# Nanobody Replacements Against an SDR Family Oxidoreductase

The surface that the binder covered was a greasy patch of β-strand flanked by helices rich in charged side chains. It belonged to an SDR family NAD(P)-dependent oxidoreductase from Eubacteriales, possibly just one domain of it. Such a surface offers a binder two kinds of partner: oily side chains to bury and charges to pair.

Target sequence: MFPPVHLNEKKLRSKLQEKTILITGASFGIGEKLTYLLADMKIHLILVARTEEKLLTMKREIEKKVAKVSVFQADLRNSEEIKELLKR

Starting nanobody sequence: QVQLVESGGGLVQPGGSLRLSCAASGSDFIPFEEGWYRQAPGEQRESVASMYFRGSTEYADSVKGRFTISRDNAKNTVALQMNSLKPEDTAVYYCHAEDLEDGRMVDYWGQGTQVTVSS

A model of the two together, with the target as the first chain:
Amino acid sequence: MFPPVHLNEKKLRSKLQEKTILITGASFGIGEKLTYLLADMKIHLILVARTEEKLLTMKREIEKKVAKVSVFQADLRNSEEIKELLKR
Amino acid sequence: QVQLVESGGGLVQPGGSLRLSCAASGSDFIPFEEGWYRQAPGEQRESVASMYFRGSTEYADSVKGRFTISRDNAKNTVALQMNSLKPEDTAVYYCHAEDLEDGRMVDYWGQGTQVTVSS
């Protein structure tokens, strides 16, 4: 039986430390789950989703842990709002 | 880069009002988040009021209803109107902005302005 990928997880965690990570679709589904999995890492999360109140709720919860969170409300089906994000 | 310049601090009696202003120098600047923090002697710096990119605001419970954050995009300034001031509001107030630059989130801080509420 092979051991789980413990070494890969430790290497991944060390590579992500102190990085800035942008997560689209952060308020639901895989984006939300990924966001909470990263909350205990020393990283900066930029959360993008349609519902600003949900993003702010997530920010408040996650910043009680380790990660820092910035939020950017956008409807990614709207090209003008995508352009606003990409100007950065 | 961007420099934040604060003004409006001072000494005021309890119940009085002050208006703090923060001007961002440089080009047009509308950050992901901006706002005001404060720090009293011996305390940690705490958020007082925040404004997000789409204009939503948040306030610390201790100032809600008394302080109002606002932005003048034409002048690229953000202000904090402080009413019904209490001695507990005495602190150094810092203007803050957070934005994405070249793939990194960058924090900008002003130098701080003293607000003293005392009879």

Numbering runs sequentially along each chain, not by an antibody scheme. On the target, the strands contributed Leu22, His44, Ile46 and Ser70 to Gln73. The helices contributed Glu52, Glu53, Leu56, Lys59, Arg60, Glu84 and Leu85, and a loop added Arg88.

Structures and outcomes alike were computed, not measured, and whether any design really binds is unknown. The starting nanobody was the first parent, and its placement on the target was too uncertain for contacts to be read. A replacement entered the parent only if it was predicted to improve binding.

## Trial 1: Gly103Ala

The Gly103Ala change, in CDR3, was predicted to hurt binding. It added a single methyl group to a residue with no side chain. Neither version was placed reliably enough to show what position 103 touched, so the contacts don't explain the result. The parent was kept.

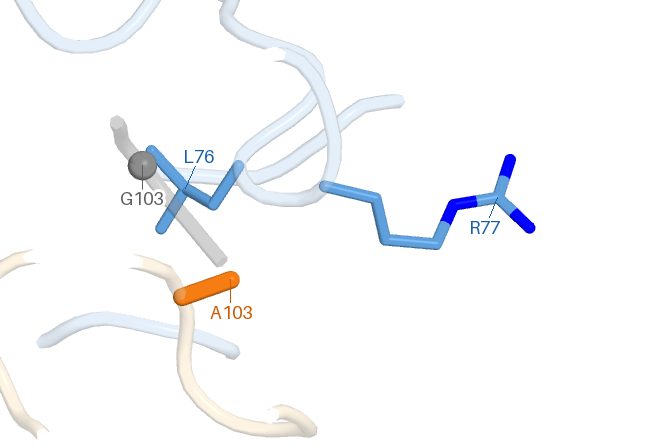
Gly103Ala near target residues Leu76 and Arg77, with the old side chain gray, the new one orange and the target blue; the old binder is laid onto the new pose. Only one of the repeated predictions is pictured each time, with dashes for its possible hydrogen bonds; the text counts only contacts that most of the models share.

## Trial 2: Ser56Leu

With Ser56Leu in CDR2, the binder was predicted to bind the target more loosely. A small polar side chain became a larger, greasy one, and the added bulk may have been unwelcome. No trustworthy contact was available before or after to test that idea. Ser56 stayed in the parent.

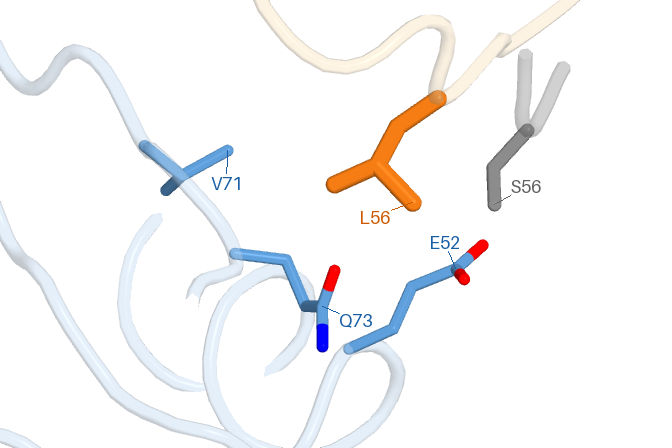
Ser56Leu near target residues Glu52, Val71 and Gln73.

## Trial 3: Phe53Tyr/Arg54His/Ser56Asn

Modeling suggested that, upon Phe53Tyr/Arg54His/Ser56Asn, the binder lost affinity for the target. All three positions lie in CDR2. Tyrosine added a hydroxyl to the ring at 53, histidine weakened the positive charge at 54, and asparagine enlarged the polar group at 56. The three came together and the pose was unclear, so none can be singled out. The parent was unchanged.

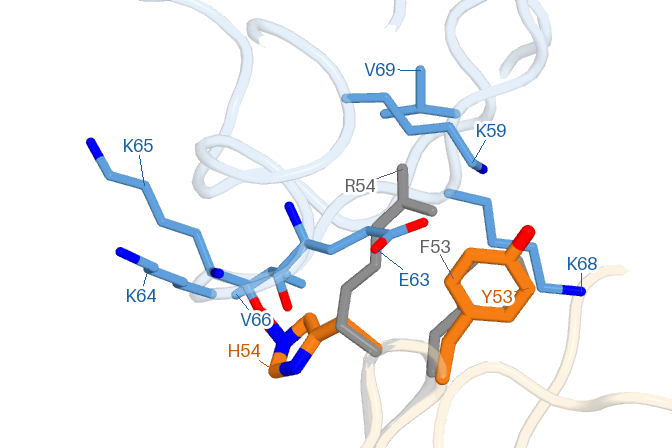
Arg54His and Phe53Tyr near target residues Lys59, Glu63, Lys64, Lys65, Val66, Lys68 and Val69, with the old binder laid onto the new pose.

## Trial 4: Phe32Pro/Arg54Val/Glu98Arg

As a result of Phe32Pro/Arg54Val/Glu98Arg, predicted affinity toward the target was reduced. One replacement fell in each CDR: an aromatic ring gave way to proline in CDR1, a positive charge to a greasy side chain in CDR2, and a negative charge to a positive one in CDR3. With no dependable contacts on either side, the loss couldn't be divided among them. The parent carried on without them.

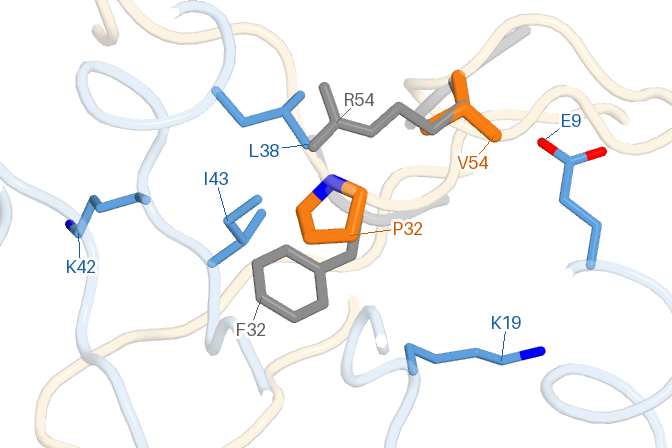
Arg54Val and Phe32Pro near target residues Glu9, Lys19, Leu38, Lys42 and Ile43, with the old binder laid onto the new pose.

## Trial 5: Gly103Tyr

In the Gly103Tyr variant, predicted recognition of the target was poorer. This time the CDR3 glycine gained a large aromatic side chain. The model gave the ring no clear partner, and the contacts leave the outcome unexplained. Gly103 was retained.

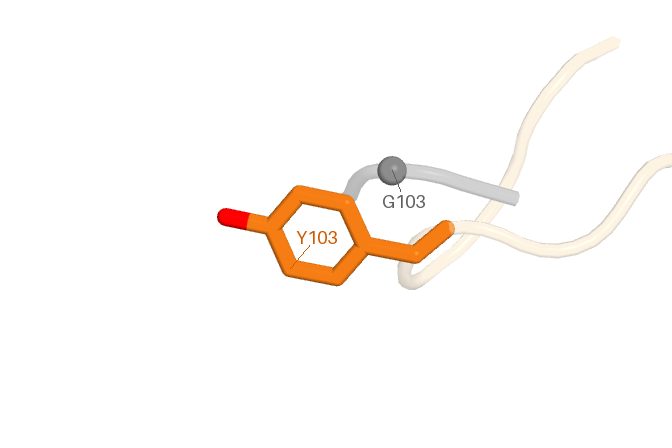
Gly103Tyr, with no target residue close enough to be drawn.

## Trial 6: Phe32Ile/Ser56His/Glu98Trp

The Phe32Ile/Ser56His/Glu98Trp change was predicted to hurt binding. Position 32 stayed greasy but lost its ring, position 56 took on a bulkier polar group, and position 98 swapped a negative charge for a large aromatic. The binding pose remained uncertain, and the trial didn't separate the three effects. The parent stood.

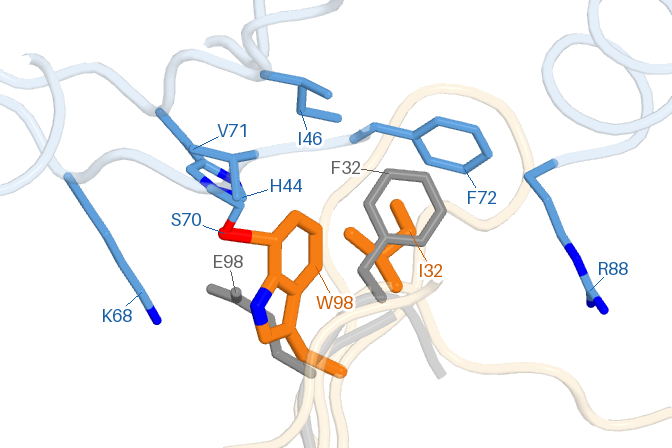
Glu98Trp and Phe32Ile near target residues His44, Ile46, Lys68, Ser70, Val71, Phe72 and Arg88.

## Trial 7: Ser56Ala

With Ser56Ala in place, the binder was predicted to bind the target about as before. Alanine removed the hydroxyl but kept the side chain small. Set beside the loss with Ser56Leu, this suggests that small size mattered at this position, though no reliable contacts backed the inference. With no gain to carry forward, serine remained in the parent.

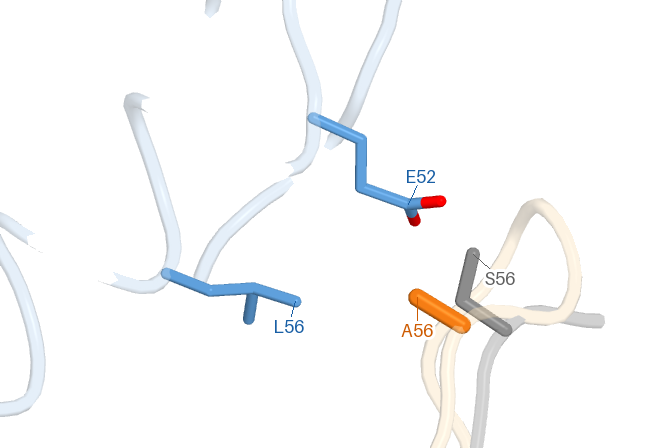
Ser56Ala near target residues Glu52 and Leu56.

## Trial 8: Phe32Leu/Phe53Glu/Arg54Leu

Modeling suggested that, upon Phe32Leu/Phe53Glu/Arg54Leu, the binder lost affinity for the target. The trio removed two aromatic rings, placed a negative charge at 53 and erased the positive charge at 54. Where these side chains sat on the target was unclear both before and after, so the cause stays open. The parent was kept.

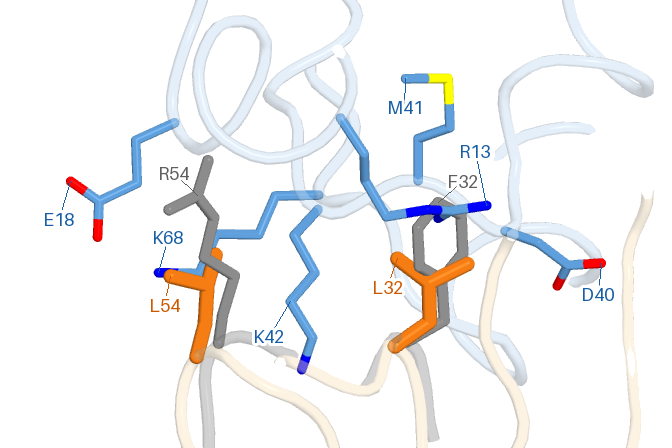
Phe32Leu and Arg54Leu near target residues Arg13, Glu18, Asp40, Met41, Lys42 and Lys68, with the old binder laid onto the new pose.

## Trial 9: Phe53Tyr/Ser56Asp/Asp107Gly

As a result of Phe53Tyr/Ser56Asp/Asp107Gly, predicted affinity toward the target fell. Aspartate brought a negative charge to position 56 in CDR2, while glycine removed one from position 107 in CDR3. Phe53Tyr was a milder change, adding only a hydroxyl. No replacement was tested alone here, and the contacts could not be resolved. None was carried forward.

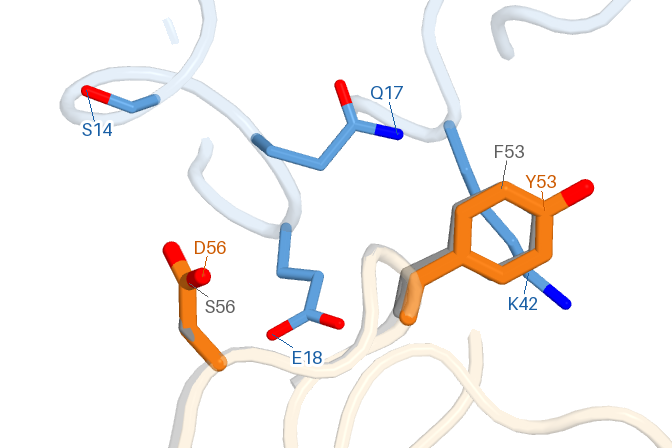
Phe53Tyr and Ser56Asp near target residues Ser14, Gln17, Glu18 and Lys42, with the old binder laid onto the new pose.

## Trial 10: Phe32Met

In the Phe32Met variant, predicted recognition of the target was poorer. Methionine is flexible and greasy but not aromatic. Since both residues are greasy, that property alone didn't settle the outcome in CDR1, and the uncertain poses offered no further explanation. Phe32 stayed.

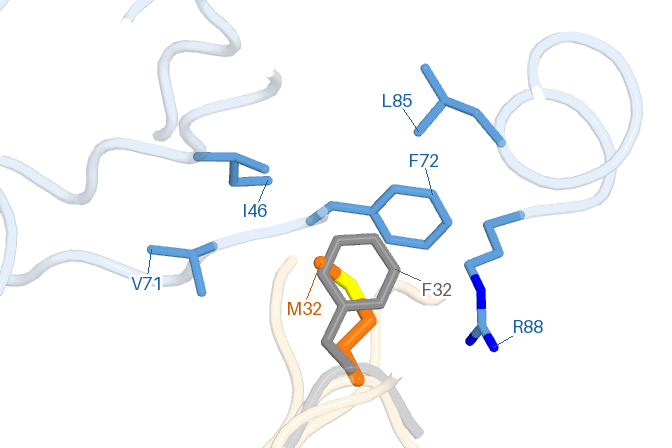
Phe32Met near target residues Ile46, Val71, Phe72, Leu85 and Arg88.

## Trial 11: Tyr52Gln/Ser56Glu/Asp107Gly

The Tyr52Gln/Ser56Glu/Asp107Gly change was predicted to hurt binding. In CDR2, an aromatic ring was replaced by a polar chain at 52, and a longer, negatively charged side chain arrived at 56. In CDR3, position 107 lost its charge. The model was too unsure of the interface to show which replacement mattered. The parent was unchanged.

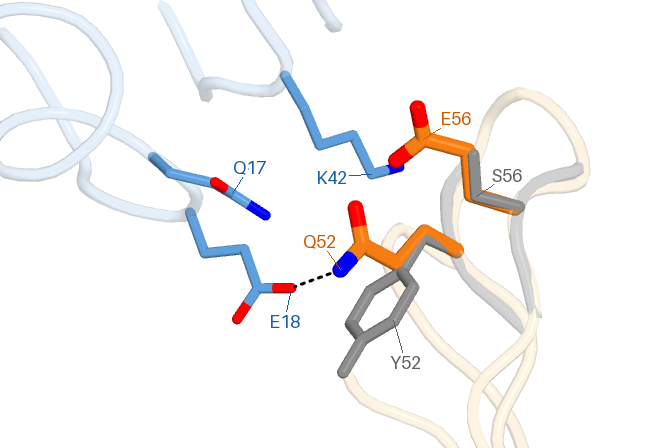
Tyr52Gln and Ser56Glu near target residues Gln17, Glu18 and Lys42, with the old binder laid onto the new pose.

## Trial 12: Phe53Tyr/Asp99Glu/Asp107His

With Phe53Tyr/Asp99Glu/Asp107His, the binder was predicted to bind the target more loosely. Asp99Glu preserved the negative charge in CDR3 but lengthened the side chain, whereas Asp107His removed a negative charge. Contacts couldn't be read for either version, and the effects remained entangled. The parent continued as it was.

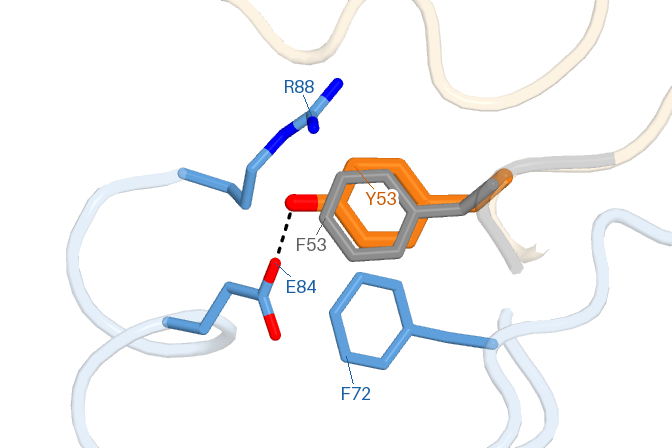
Phe53Tyr near target residues Phe72, Glu84 and Arg88.

## Trial 13: Leu100Phe

Modeling suggested that, upon Leu100Phe, the binder lost affinity for the target. Both side chains are greasy, but phenylalanine is larger and flat. The extra size may have fitted poorly in CDR3, although no firmly placed contact showed a clash. Leu100 was retained.

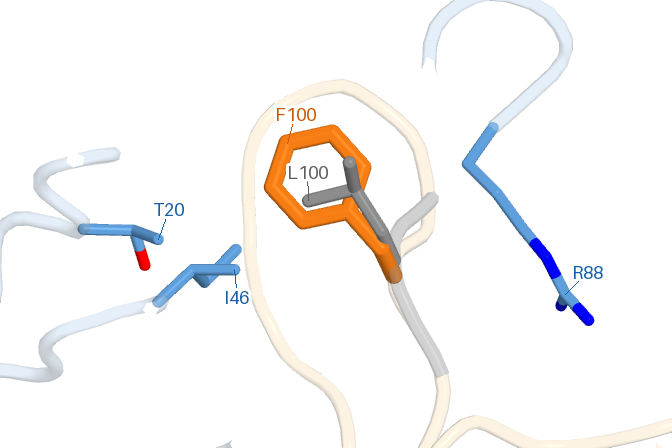
Leu100Phe near target residues Thr20, Ile46 and Arg88.

## Trial 14: Phe53Ile/Arg54Asn/Glu58Arg

As a result of Phe53Ile/Arg54Asn/Glu58Arg, predicted affinity toward the target declined. All three replacements were in CDR2: position 53 lost its ring, 54 lost its positive charge, and 58 switched from negative to positive. The interface was still unresolved, so blame can't be assigned. The parent remained in place.

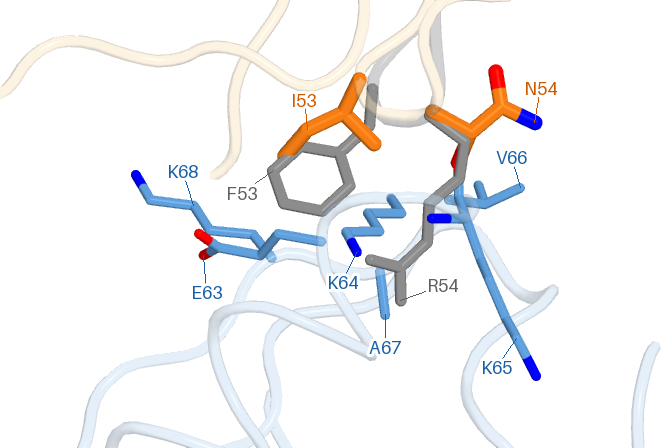
Arg54Asn and Phe53Ile near target residues Glu63, Lys64, Lys65, Val66, Ala67 and Lys68, with the old binder laid onto the new pose.

## Trial 15: Phe53Arg

In the Phe53Arg variant, predicted recognition of the target was far better. The parent's Phe53 had shown no dependable contact. In the new model, the backbone of Arg53 hydrogen-bonded to the target's Glu52, while its side chain lay against Phe72 and formed a salt bridge with Glu84. One blemish was the nearby like charge of Arg88. The pairing of opposite charges with Glu84 probably contributed to the gain. Arg53 entered the parent.

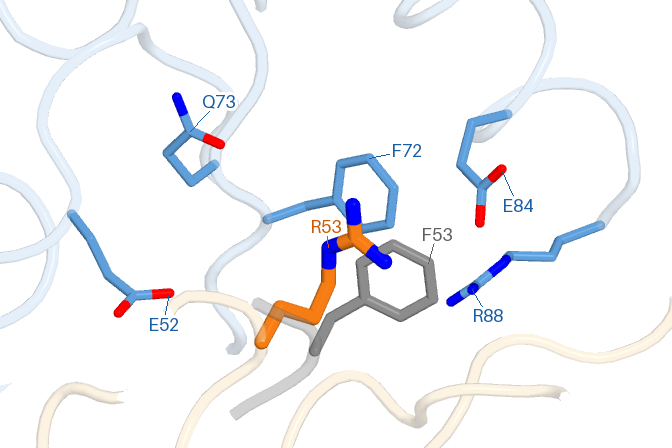
Phe53Arg near target residues Glu52, Phe72, Gln73, Glu84 and Arg88.

## Trial 16: Arg54Lys/Glu98Leu/Asp99Glu

The Arg54Lys/Glu98Leu/Asp99Glu change was predicted to hurt binding severely. In the parent, Arg54 made a backbone hydrogen bond to Glu52 and rested against Glu52 and Gln73. Glu98 hydrogen-bonded to Ser70, and Asp99 formed a salt bridge with Arg88. None of these contacts could be placed reliably afterward. Leucine's side chain cannot hydrogen-bond to Ser70, which may be part of the story, but the three replacements came together. The parent was kept.

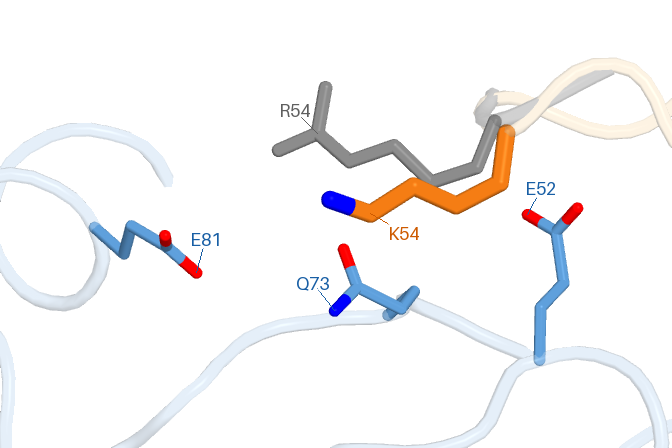
Arg54Lys near target residues Glu52, Gln73 and Glu81, with the variant laid onto the earlier design's pose.

## Trial 17: Phe32Ala/Glu34Thr/Gly103Leu

With Phe32Ala/Glu34Thr/Gly103Leu adopted, the binder was predicted to bind the target far more tightly. In CDR1, Phe32 had lain against Ile46, Val71, Phe72 and Arg88, while Ala32 kept only Phe72. Position 34 had no steady contact before or after. In CDR3, Gly103 had only grazed Thr20, whereas Leu103 settled against Leu22, a sensible match of greasy surfaces.

Elsewhere, the Arg53 side chain gained a hydrogen bond to the backbone of Gln73. Leu100 gained Leu22 and Phe72 but gave up Arg88. The credit belongs to the set, since no replacement was isolated. All three joined the parent.

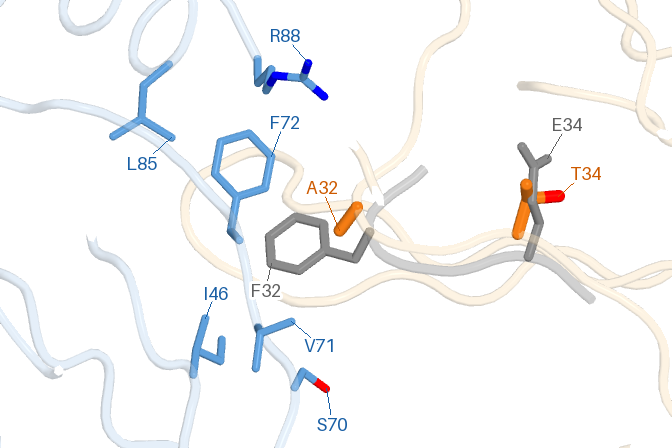
Phe32Ala and Glu34Thr near target residues Ile46, Ser70, Val71, Phe72, Leu85 and Arg88.

## Trial 18: Arg54Lys

Modeling suggested that, upon Arg54Lys, the binder largely retained its affinity for the target. Lysine kept both the backbone hydrogen bond to Glu52 and the packing against Glu52 and Gln73. The shared positive charge may help explain why the swap was tolerated. It also makes Arg54Lys an unlikely main cause of the severe loss in Trial 16, though the parent had since changed. Arg54 stayed.

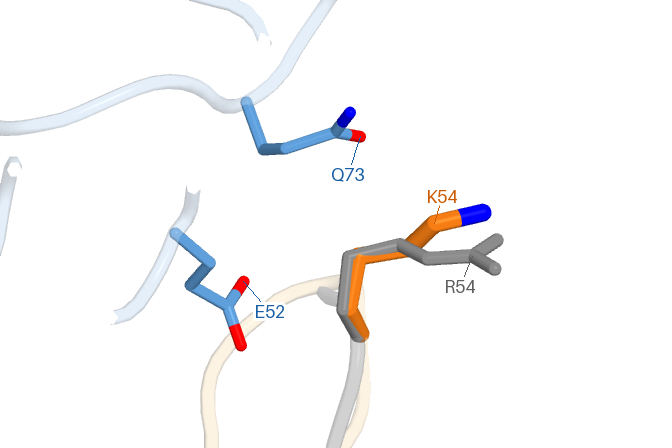
Arg54Lys near target residues Glu52 and Gln73.

## Trial 19: Leu100Pro

As a result of Leu100Pro, much of the predicted affinity toward the target was lost. Leu100 had nestled among Leu22, Ile46, Phe72 and Leu85, and no reliable contact remained for Pro100. Proline is smaller and more rigid, so it probably filled this greasy patch less well. The parent kept Leu100.

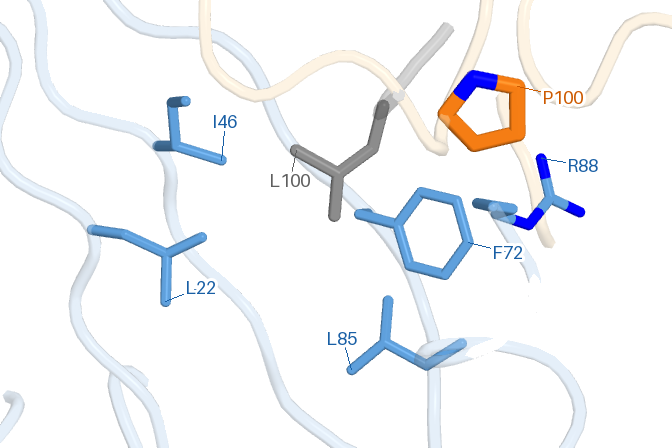
Leu100Pro near target residues Leu22, Ile46, Phe72, Leu85 and Arg88, with the variant laid onto the earlier design's pose.

## The overall best

The best design was the parent from Trial 17, carrying Phe32Ala, Glu34Thr, Phe53Arg and Gly103Leu. It was predicted to bind far better than the starting nanobody, through an interface modeled with moderate confidence.

Final nanobody sequence: QVQLVESGGGLVQPGGSLRLSCAASGSDFIPAETGWYRQAPGEQRESVASMYRRGSTEYADSVKGRFTISRDNAKNTVALQMNSLKPEDTAVYYCHAEDLEDLRMVDYWGQGTQVTVSS

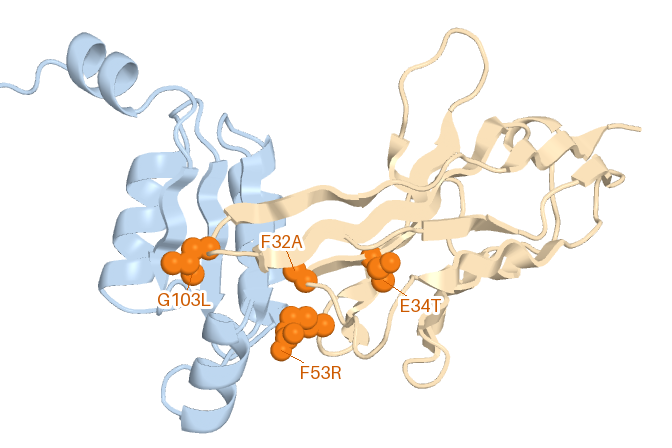
The whole final complex, with the target pale blue, the binder pale orange and the side chains that differ from the start shown as orange spheres.

## What this target wants from a binder

The predictions favored a division of labor. CDR2 worked along the target's Glu52, where binder residues 53 to 56 all made backbone hydrogen bonds. Position 53 favored arginine; the tyrosine, glutamate and isoleucine variants all lost ground, though always alongside other replacements. The Glu84 salt bridge seen when Arg53 first appeared was not among the final contacts, so its lasting value is uncertain. Position 54 accepted arginine or lysine.

Position 56 favored a small side chain. Serine also hydrogen-bonded to Glu52 and Glu53 in the final model, yet alanine had scarcely mattered in the starting design. Tyr52 lay against Glu52, Leu56 and Val71, and Glu58 paired with Arg60. Both are worth keeping, although they were challenged only in combinations.

CDR3 supplied the greasy core. Leu100 met Leu22, Ile46, Phe72 and Leu85, and both phenylalanine and proline were predicted to be worse there, so greasiness alone was not enough. Leu103 reached Leu22, while alanine and tyrosine at that position had hurt the starting design. Met105 covered His44, Ile46 and Ser70. Around this core, Glu98 bonded to Ser70 and Asp99 paired with Arg88; replacements at these two positions appeared only in losing combinations. The backbone of Asp102 also bonded to that of Arg88.

The predictions therefore favor a positive side chain at 53 and 54, a small one at 56, leucine at 100 and acidic residues at 98 and 99. They advise against bulk at 56 and against proline at 100. Position 32 remains open: methionine alone was worse, while alanine succeeded only as part of a set.